Student: What is the target, and where does the binder sit?

Tutor: It is a polymerase beta nucleotidyltransferase domain-containing protein from the PVC group, possibly just one domain of it. A nanobody uses CDR1 and CDR3 to cover a site where helices meet strands. All structures and outcomes here are a model's predictions, plausible but unverified by measurement.

Student: These are the sequences, numbered sequentially along each chain.

Target: MKDIIEKIKTAICDLEKTNGNILVFALFLREGLFDKWDIIVAASWLDSKKMDDYKIISSEIQKVLNDSEFLQFSRIVILDQDDPVVSFLQNLKTIKNGSYQEFSGEVLSNQFGFTIKRAYLLRSQKIDKTSSN

Starting binder: QVQLQESGGGLVQAGGSLRLSCTASGRTSILREAGWFRQAPGKEREFVATVRLSGGSTDYADSVKGRFTISRDNAKNTVYLQMNSLKPEDTAVYYCAAKTWINSQDPDWWEYWGQGTQVTVSS

Predicted starting complex, target first:
């Protein structure tokens, strides 16, 4: 998983260079039959109802992962900026650079009402006028 | 980067059969689902059939159940639509589609599309 995270950090950087800042980027491992990772992403330039926006994320992930790595992921979840999950993750930990934070499923499962086994938070930031300074 | 190419369309009399093929090229090993859609003149594109490329699970529109069969040959990166007992209302441009992600809440999201092949069923 550590190697996959480093590759996804490259995709995050490329997305931000092309499109603008990402507010939240996370990987959730849901409990299920073959335990697959979900990509959780929010940005001002993403719309959860716009299918082309899923293609933007999909294309960048496909560029950085080999086939066996890619097949560990099941879906892309775009959250709109006003989704309560976005503010929850932003308040949990701020991550603006190439770092990341692992969280146990207990922290997130209690918040979301479904079982998450593990999570990685790779981007978590609020965009305001003073952050550019 | 995946490209899809349909073939096998044509003119057929009602009651006849056609077999459509869709061949994928590029990074085909990460594809998880393929399907067929169709669009008749003046109508919206509609779902026809899908197959999961792992496990072979299939689904069909009610209007084609029992007449159409979707199948796959993963070694050839090809998906087939066997169309039997064709009716004039099956006349449409048939499109192949494929996707790399499973979004359980939006089955209409498809990443890759072919250019389409015309099927015309005369009475």
């Amino acid at each position: 998983m550590k190697d996959i995270i480093e590759k996804i950090k490259t995709a995050i950087c490329d997305l931000e260079k092309t499109n603008g800042n990402i507010l939240v980027f996370a990987l959730f491992l849901r409990e299920g039959l073959f335990d697959k990772w979900d990509i959780i992403v929010a940005a001002s330039w993403l719309d959860s109802k716009k299918m082309d926006d899923y293609k933007i994320i999909s294309s960048e992930i496909q560029k950085v992962l080999n086939d066996s790595e890619f097949l560990q992921f099941s879906r892309i979840v775009i959250l709109d900026q006003d989704d309560p999950v976005v503010s929850f993750l932003q308040n949990l930990k701020t991550i603006k650079n190439g770092s990341y934070q692992e969280f146990s499923g207990e922290v997130l499962s209690n918040q979301f009402g479904f079982t998450i086994k593990r999570a990685y938070l790779l981007r978590s930031q609020k965009i305001d006028k003073t952050s550019s300074n | 980067q995946v490209q899809l190419q349909e073939s096998g369309g044509g003119l057929v009399q009602a009651g006849g059969s056609l077999r459509l093929s869709c061949t994928a090229s590029g990074r085909t090993s990460i594809l998880r689902e393929a399907g067929w859609f169709r669009q008749a003149p003046g109508k919206e594109r509609e779902f026809v059939a899908t197959v999961r490329l792992s496990g072979g699970s299939t689904d069909y529109a009610d209007s084609v159940k029992g007449r159409f069969t979707i199948s796959r040959d993963n070694a050839k990166n090809t998906v087939y639509l066997q169309m039997n007992s064709l009716k004039p209302e099956d006349t449409a441009v048939y499109y192949c589609a494929a996707k790399t992600w499973i979004n359980s809440q939006d089955p209409d999201w498809w990443e890759y599309w072919g250019q389409g092949t015309q099927v015309t069923v005369s009475s």

Round one changes the binder's R to H at position 27, T to A at 100, I to L at 102 and Y to E at 112. On the target, R27 salt-bridges D67 and hydrogen-bonds to the Q62 and L65 backbone. T100 and Y112 bond to Q62, and I102 pairs backbones with S74. What's the likely effect?

Tutor: Likely a large loss in binding, with no reliable pose. Histidine probably lacks arginine's reach and charge, but four simultaneous mutations obscure the cause.

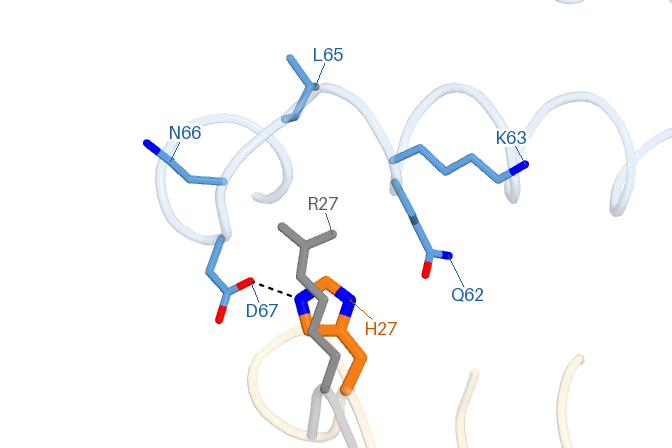
R to H at position 27 near target Q62, L65 and D67, with old side chains gray, new ones orange and target residues blue. In every panel, a dashed line is a polar contact in that particular model; the text follows the consensus of the predictions, so the two can differ.

Student: Next, R to T at position 32 and Y to T at 112. R32 rests on target L71 and bonds to the F70 and F73 backbone, while Y112 bonds to Q62. True or false: these would boost affinity.

Tutor: False; predicted affinity drops sharply, and no convincing pose emerges. Threonine may be too short at either position.

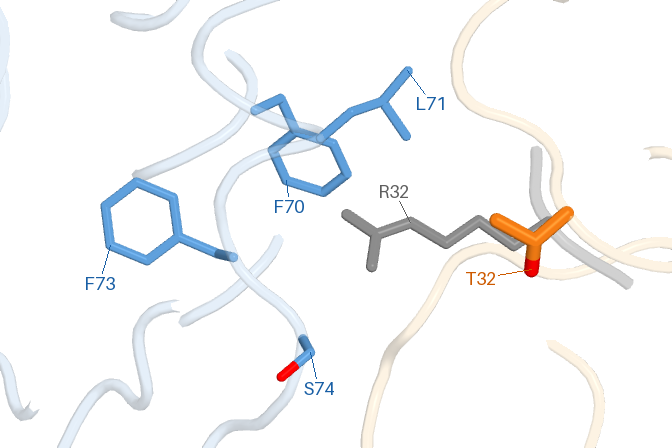
R to T at position 32, beside target F70, L71 and F73.

Student: Are T to Q at position 100 and I to M at 102 expected to increase affinity? T100 contacts target Q62 and F70, and I102 bonds to S74.

Tutor: No; little change is expected, so the starting design stays. Q100 loses the Q62 bond but still leans on F70. M102 keeps the S74 bond, plausibly because it involves only backbone atoms.

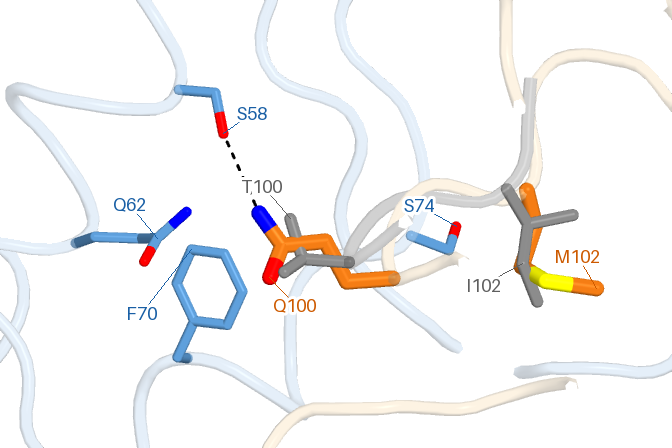
T to Q at position 100 and I to M at 102, near target Q62, F70 and S74.

Student: Do I to V at position 30 and I to V at 102 make the binder stickier? I30 nestles against target Q62, D67 and F70, and I102 pairs with S74.

Tutor: No, it is predicted to be less sticky, and its placement is uncertain. Each valine is one carbon smaller, which might loosen the fit.

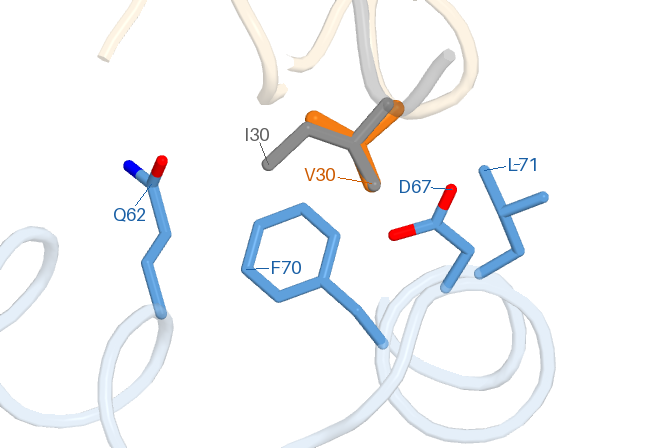
I to V at position 30, near target Q62, D67 and F70.

Student: Round five has S to A at position 29, T to L at 100, N to E at 103 and P to G at 107. S29 bonds to target D67, T100 contacts Q62 and F70, N103 grazes Y54, R75 and I76, and P107 has no lasting contact. What's the likely effect?

Tutor: Likely a gain in binding, and all four carry forward in the best design so far. E103 makes backbone hydrogen bonds with S74 and I76, and L100 lies against F70. A29 and G107 only brush the target, and binder R32 loses contacts. Added strand pairing and a greasier neighbor for F70 may help, though no mutation is isolated.

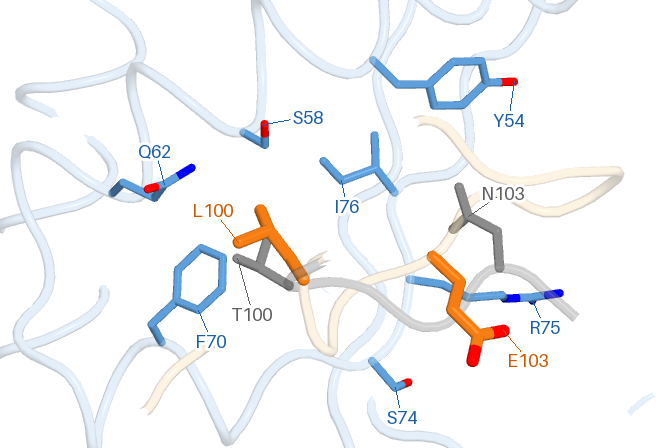
T to L at position 100 and N to E at 103, near target F70, S74 and I76.

Student: Now L to M at position 100 and W to H at 109. L100 touches target F70, and W109 covers M51, Y54, K55, S58 and I76. True or false: affinity would rise.

Tutor: False; modelled affinity falls far below the best design so far, with no dependable pose. Histidine's small, polar ring may suit that largely greasy patch poorly, though methionine could contribute.

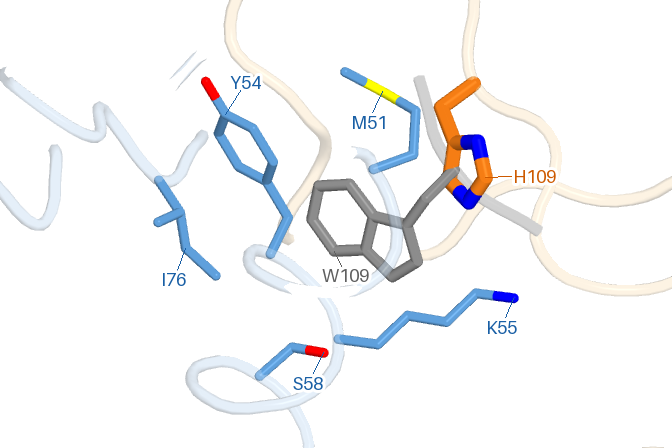
W to H at position 109, by target M51, Y54, K55 and I76.

Student: Are S to N at position 104 and E to L at 111 expected to increase affinity? S104 touches target Y54, and E111 bonds to K55, S58, S59 and Q62.

Tutor: No; a large decrease is expected, and the binder finds no settled position. Leucine may be unwelcome among those polar groups, or asparagine may disturb the loop.

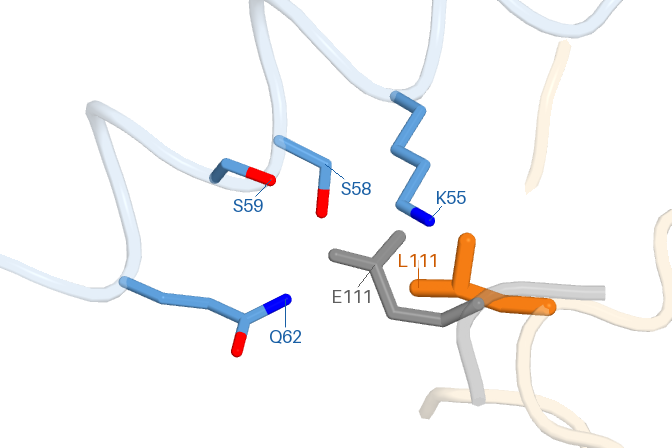
E to L at position 111, near target K55, S58, S59 and Q62.

Student: Do Q to A at position 105 and W to Y at 109 make it stickier? Q105 contacts target Y54, V77 and I78, and W109 covers the patch around M51.

Tutor: Yes, stickier in the prediction, and both join the best design so far. A105 has no stable contact, while Y109 keeps M51, Y54 and K55, and binder R32 picks up L71. Tyrosine seems large enough for this patch, but the contacts don't clearly explain the gain.

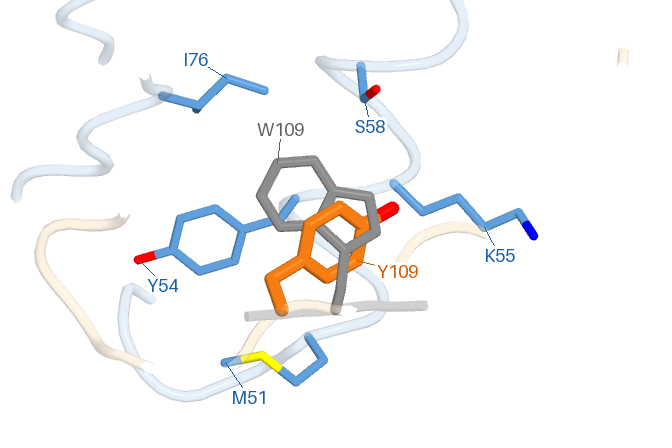
W to Y at position 109, by target M51, Y54 and K55.

Student: Next come W to D at position 101 and E to D at 111. W101 lies among target I39, I61, F70, F73, R75 and I76 and bonds to S58. E111 bonds to S58 and Q62. What's the likely effect?

Tutor: Likely a large loss in binding. D101 instead salt-bridges K36 and touches L71, while D111 merely skims K55. A salt bridge probably cannot repay leaving that hydrophobic pocket empty.

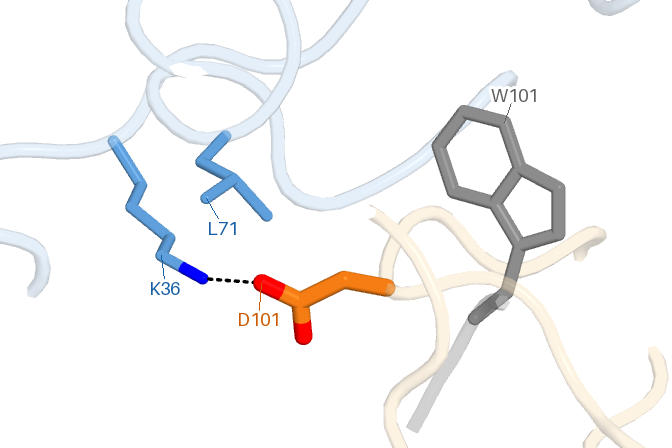
W to D at position 101 near target K36 and L71, with the old binder laid onto the new pose.

Student: Then R to L at position 32 and L to Q at 100. R32 bonds to the target's L71 and F73 backbone, near the like-charged K36, and L100 touches Q62 and F70. True or false: these would boost affinity.

Tutor: False; computed affinity plunges, leaving no trustworthy pose. Glutamine was tolerated at 100 earlier, so suspicion leans toward position 32, where leucine's side chain cannot donate hydrogen bonds.

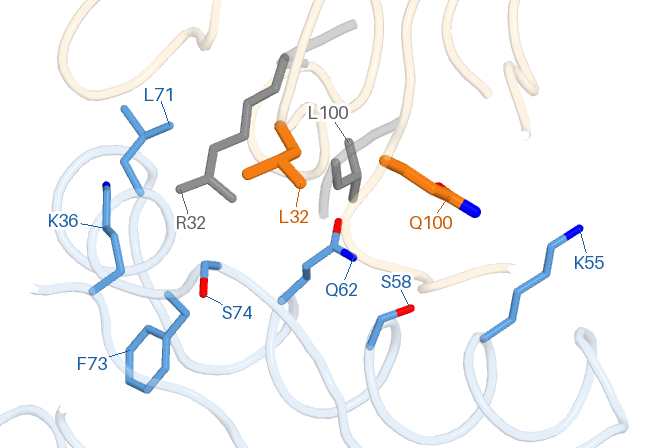
R to L at position 32 and L to Q at 100, near target Q62, L71 and F73.

Student: Are I to F at position 30 and A to G at 105 expected to increase affinity? I30 sits against target Q62, D67 and F70, while A105 has no steady partner.

Tutor: No; a steep decrease is expected, without a credible pose. Phenylalanine may crowd that niche, or glycine may slacken CDR3.

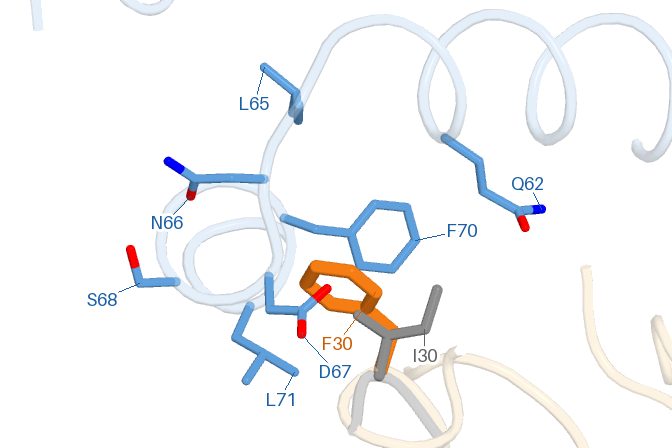
I to F at position 30 near target Q62, D67 and F70, with the variant laid onto the earlier design's pose.

Student: Round twelve has I to R at position 30, R to Y at 32, W to L at 101 and D to E at 106. I30 and R32 contact the target around F70 and L71, W101 fills its pocket, and D106 touches M51. Is the binder stickier?

Tutor: No, far less sticky by prediction, with no clear pose. Leucine may underfill the pocket, but either CDR1 mutation could also be responsible.

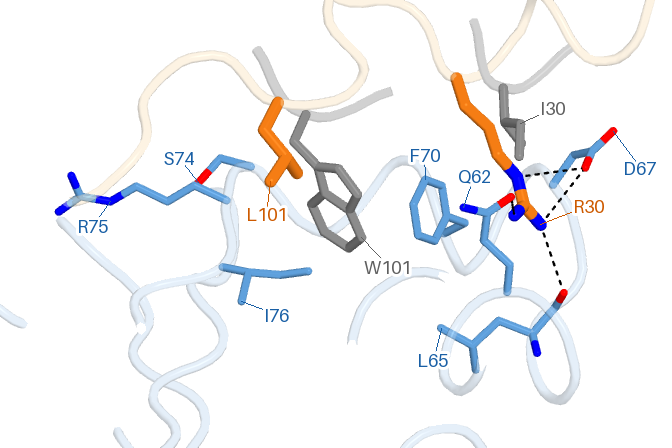
W to L at position 101 and I to R at 30, near target D67, F70 and I76.

Student: What's the likely effect of S to Y at position 104 and E to D at 111? S104 now has no consistent contact, and E111 bonds to target S58 and Q62.

Tutor: Likely a gain in binding, so both enter the best design so far. Y104 just grazes M51 and D111 has no lasting contact, while binder R32 adds a bond to F70 and I102 touches K36. These shifts hardly explain the gain. They do suggest that E111's bonds are dispensable, and that round nine's loss stems from replacing W101.

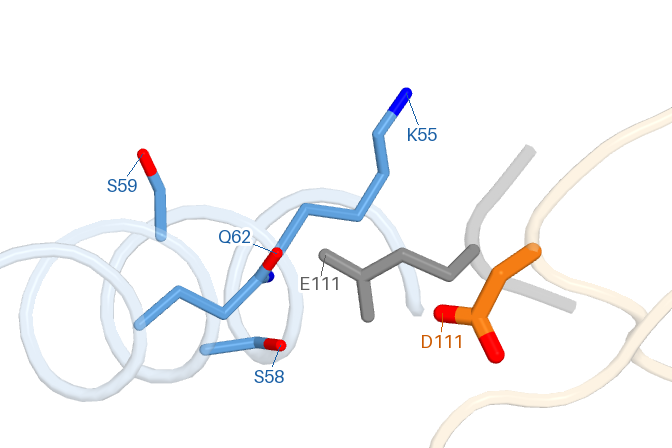
E to D at position 111, near target K55, S58 and Q62.

Student: Now Y to M at position 104 and Y to V at 109. Y104 brushes target M51, and Y109 rests on M51 and K55. True or false: affinity would improve.

Tutor: False; predicted affinity goes down greatly. M104 meets Y54 and I76, and V109 touches M51, Y54 and K55, but binder E103 loses its backbone bond to S74. Perhaps the smaller side chains let CDR3 shift away from that strand.

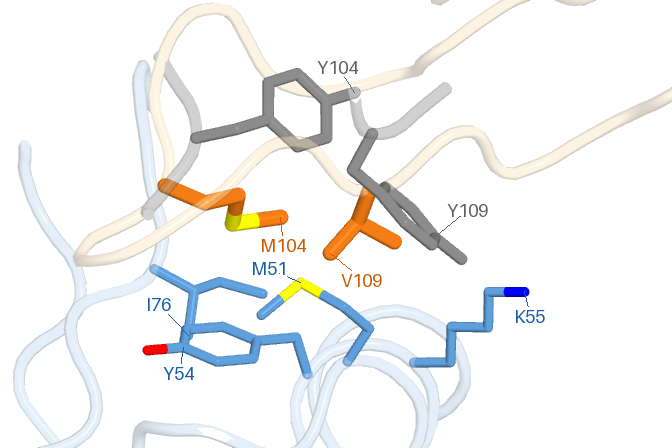
Y to V at position 109 and Y to M at 104, near target M51, Y54 and I76.

Student: Are R to K at position 27 and I to L at 102 expected to increase affinity? R27 holds target Q62, L65 and D67, while I102 touches K36 and pairs with S74.

Tutor: No; a large decrease is expected. L102 keeps its contacts, but K27 retains only the Q62 bond, and binder R32 loses its bond to L71. Lysine's single amino group probably cannot bridge several partners as arginine's forked tip does.

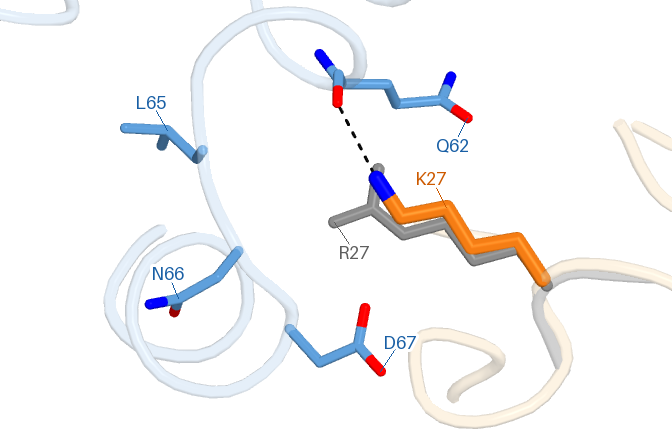
R to K at position 27, near target Q62, L65 and D67.

Student: Which design comes out best, and what does this target want?

Tutor: Round thirteen's design, combining rounds five, eight and thirteen, is predicted to bind far better than the start, with a confidently modelled interface.

Final binder: QVQLQESGGGLVQAGGSLRLSCTASGRTAILREAGWFRQAPGKEREFVATVRLSGGSTDYADSVKGRFTISRDNAKNTVYLQMNSLKPEDTAVYYCAAKLWIEYADGDYWDYWGQGTQVTVSS

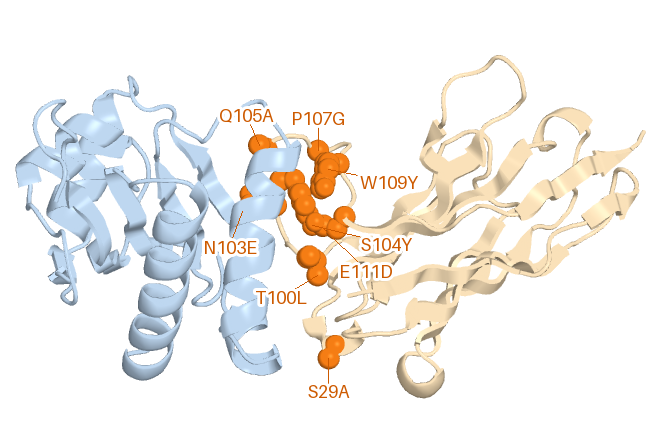
The final complex, with the target pale blue, the binder pale orange and side chains that differ from the start as orange spheres.

Tutor: The predictions favor tryptophan at binder position 101, filling the pocket around target I39, F70, F73 and I76. In CDR1, they favor arginine at 27 for D67 and nearby backbone, isoleucine at 30 against F70, and arginine at 32 for the backbone of F70, L71 and F73.

In CDR3, they favor leucine at 100 on F70, a large aromatic at 109 over M51 and K55, and backbone pairing from 102 and 103 to S74. Binder E103 also salt-bridges target R30, despite the like-charged D38 nearby.

They argue against shrinking or charging position 101, replacing either arginine, resizing 30, or putting a small residue at 109. Since mutations always come in groups, each preference remains an inference.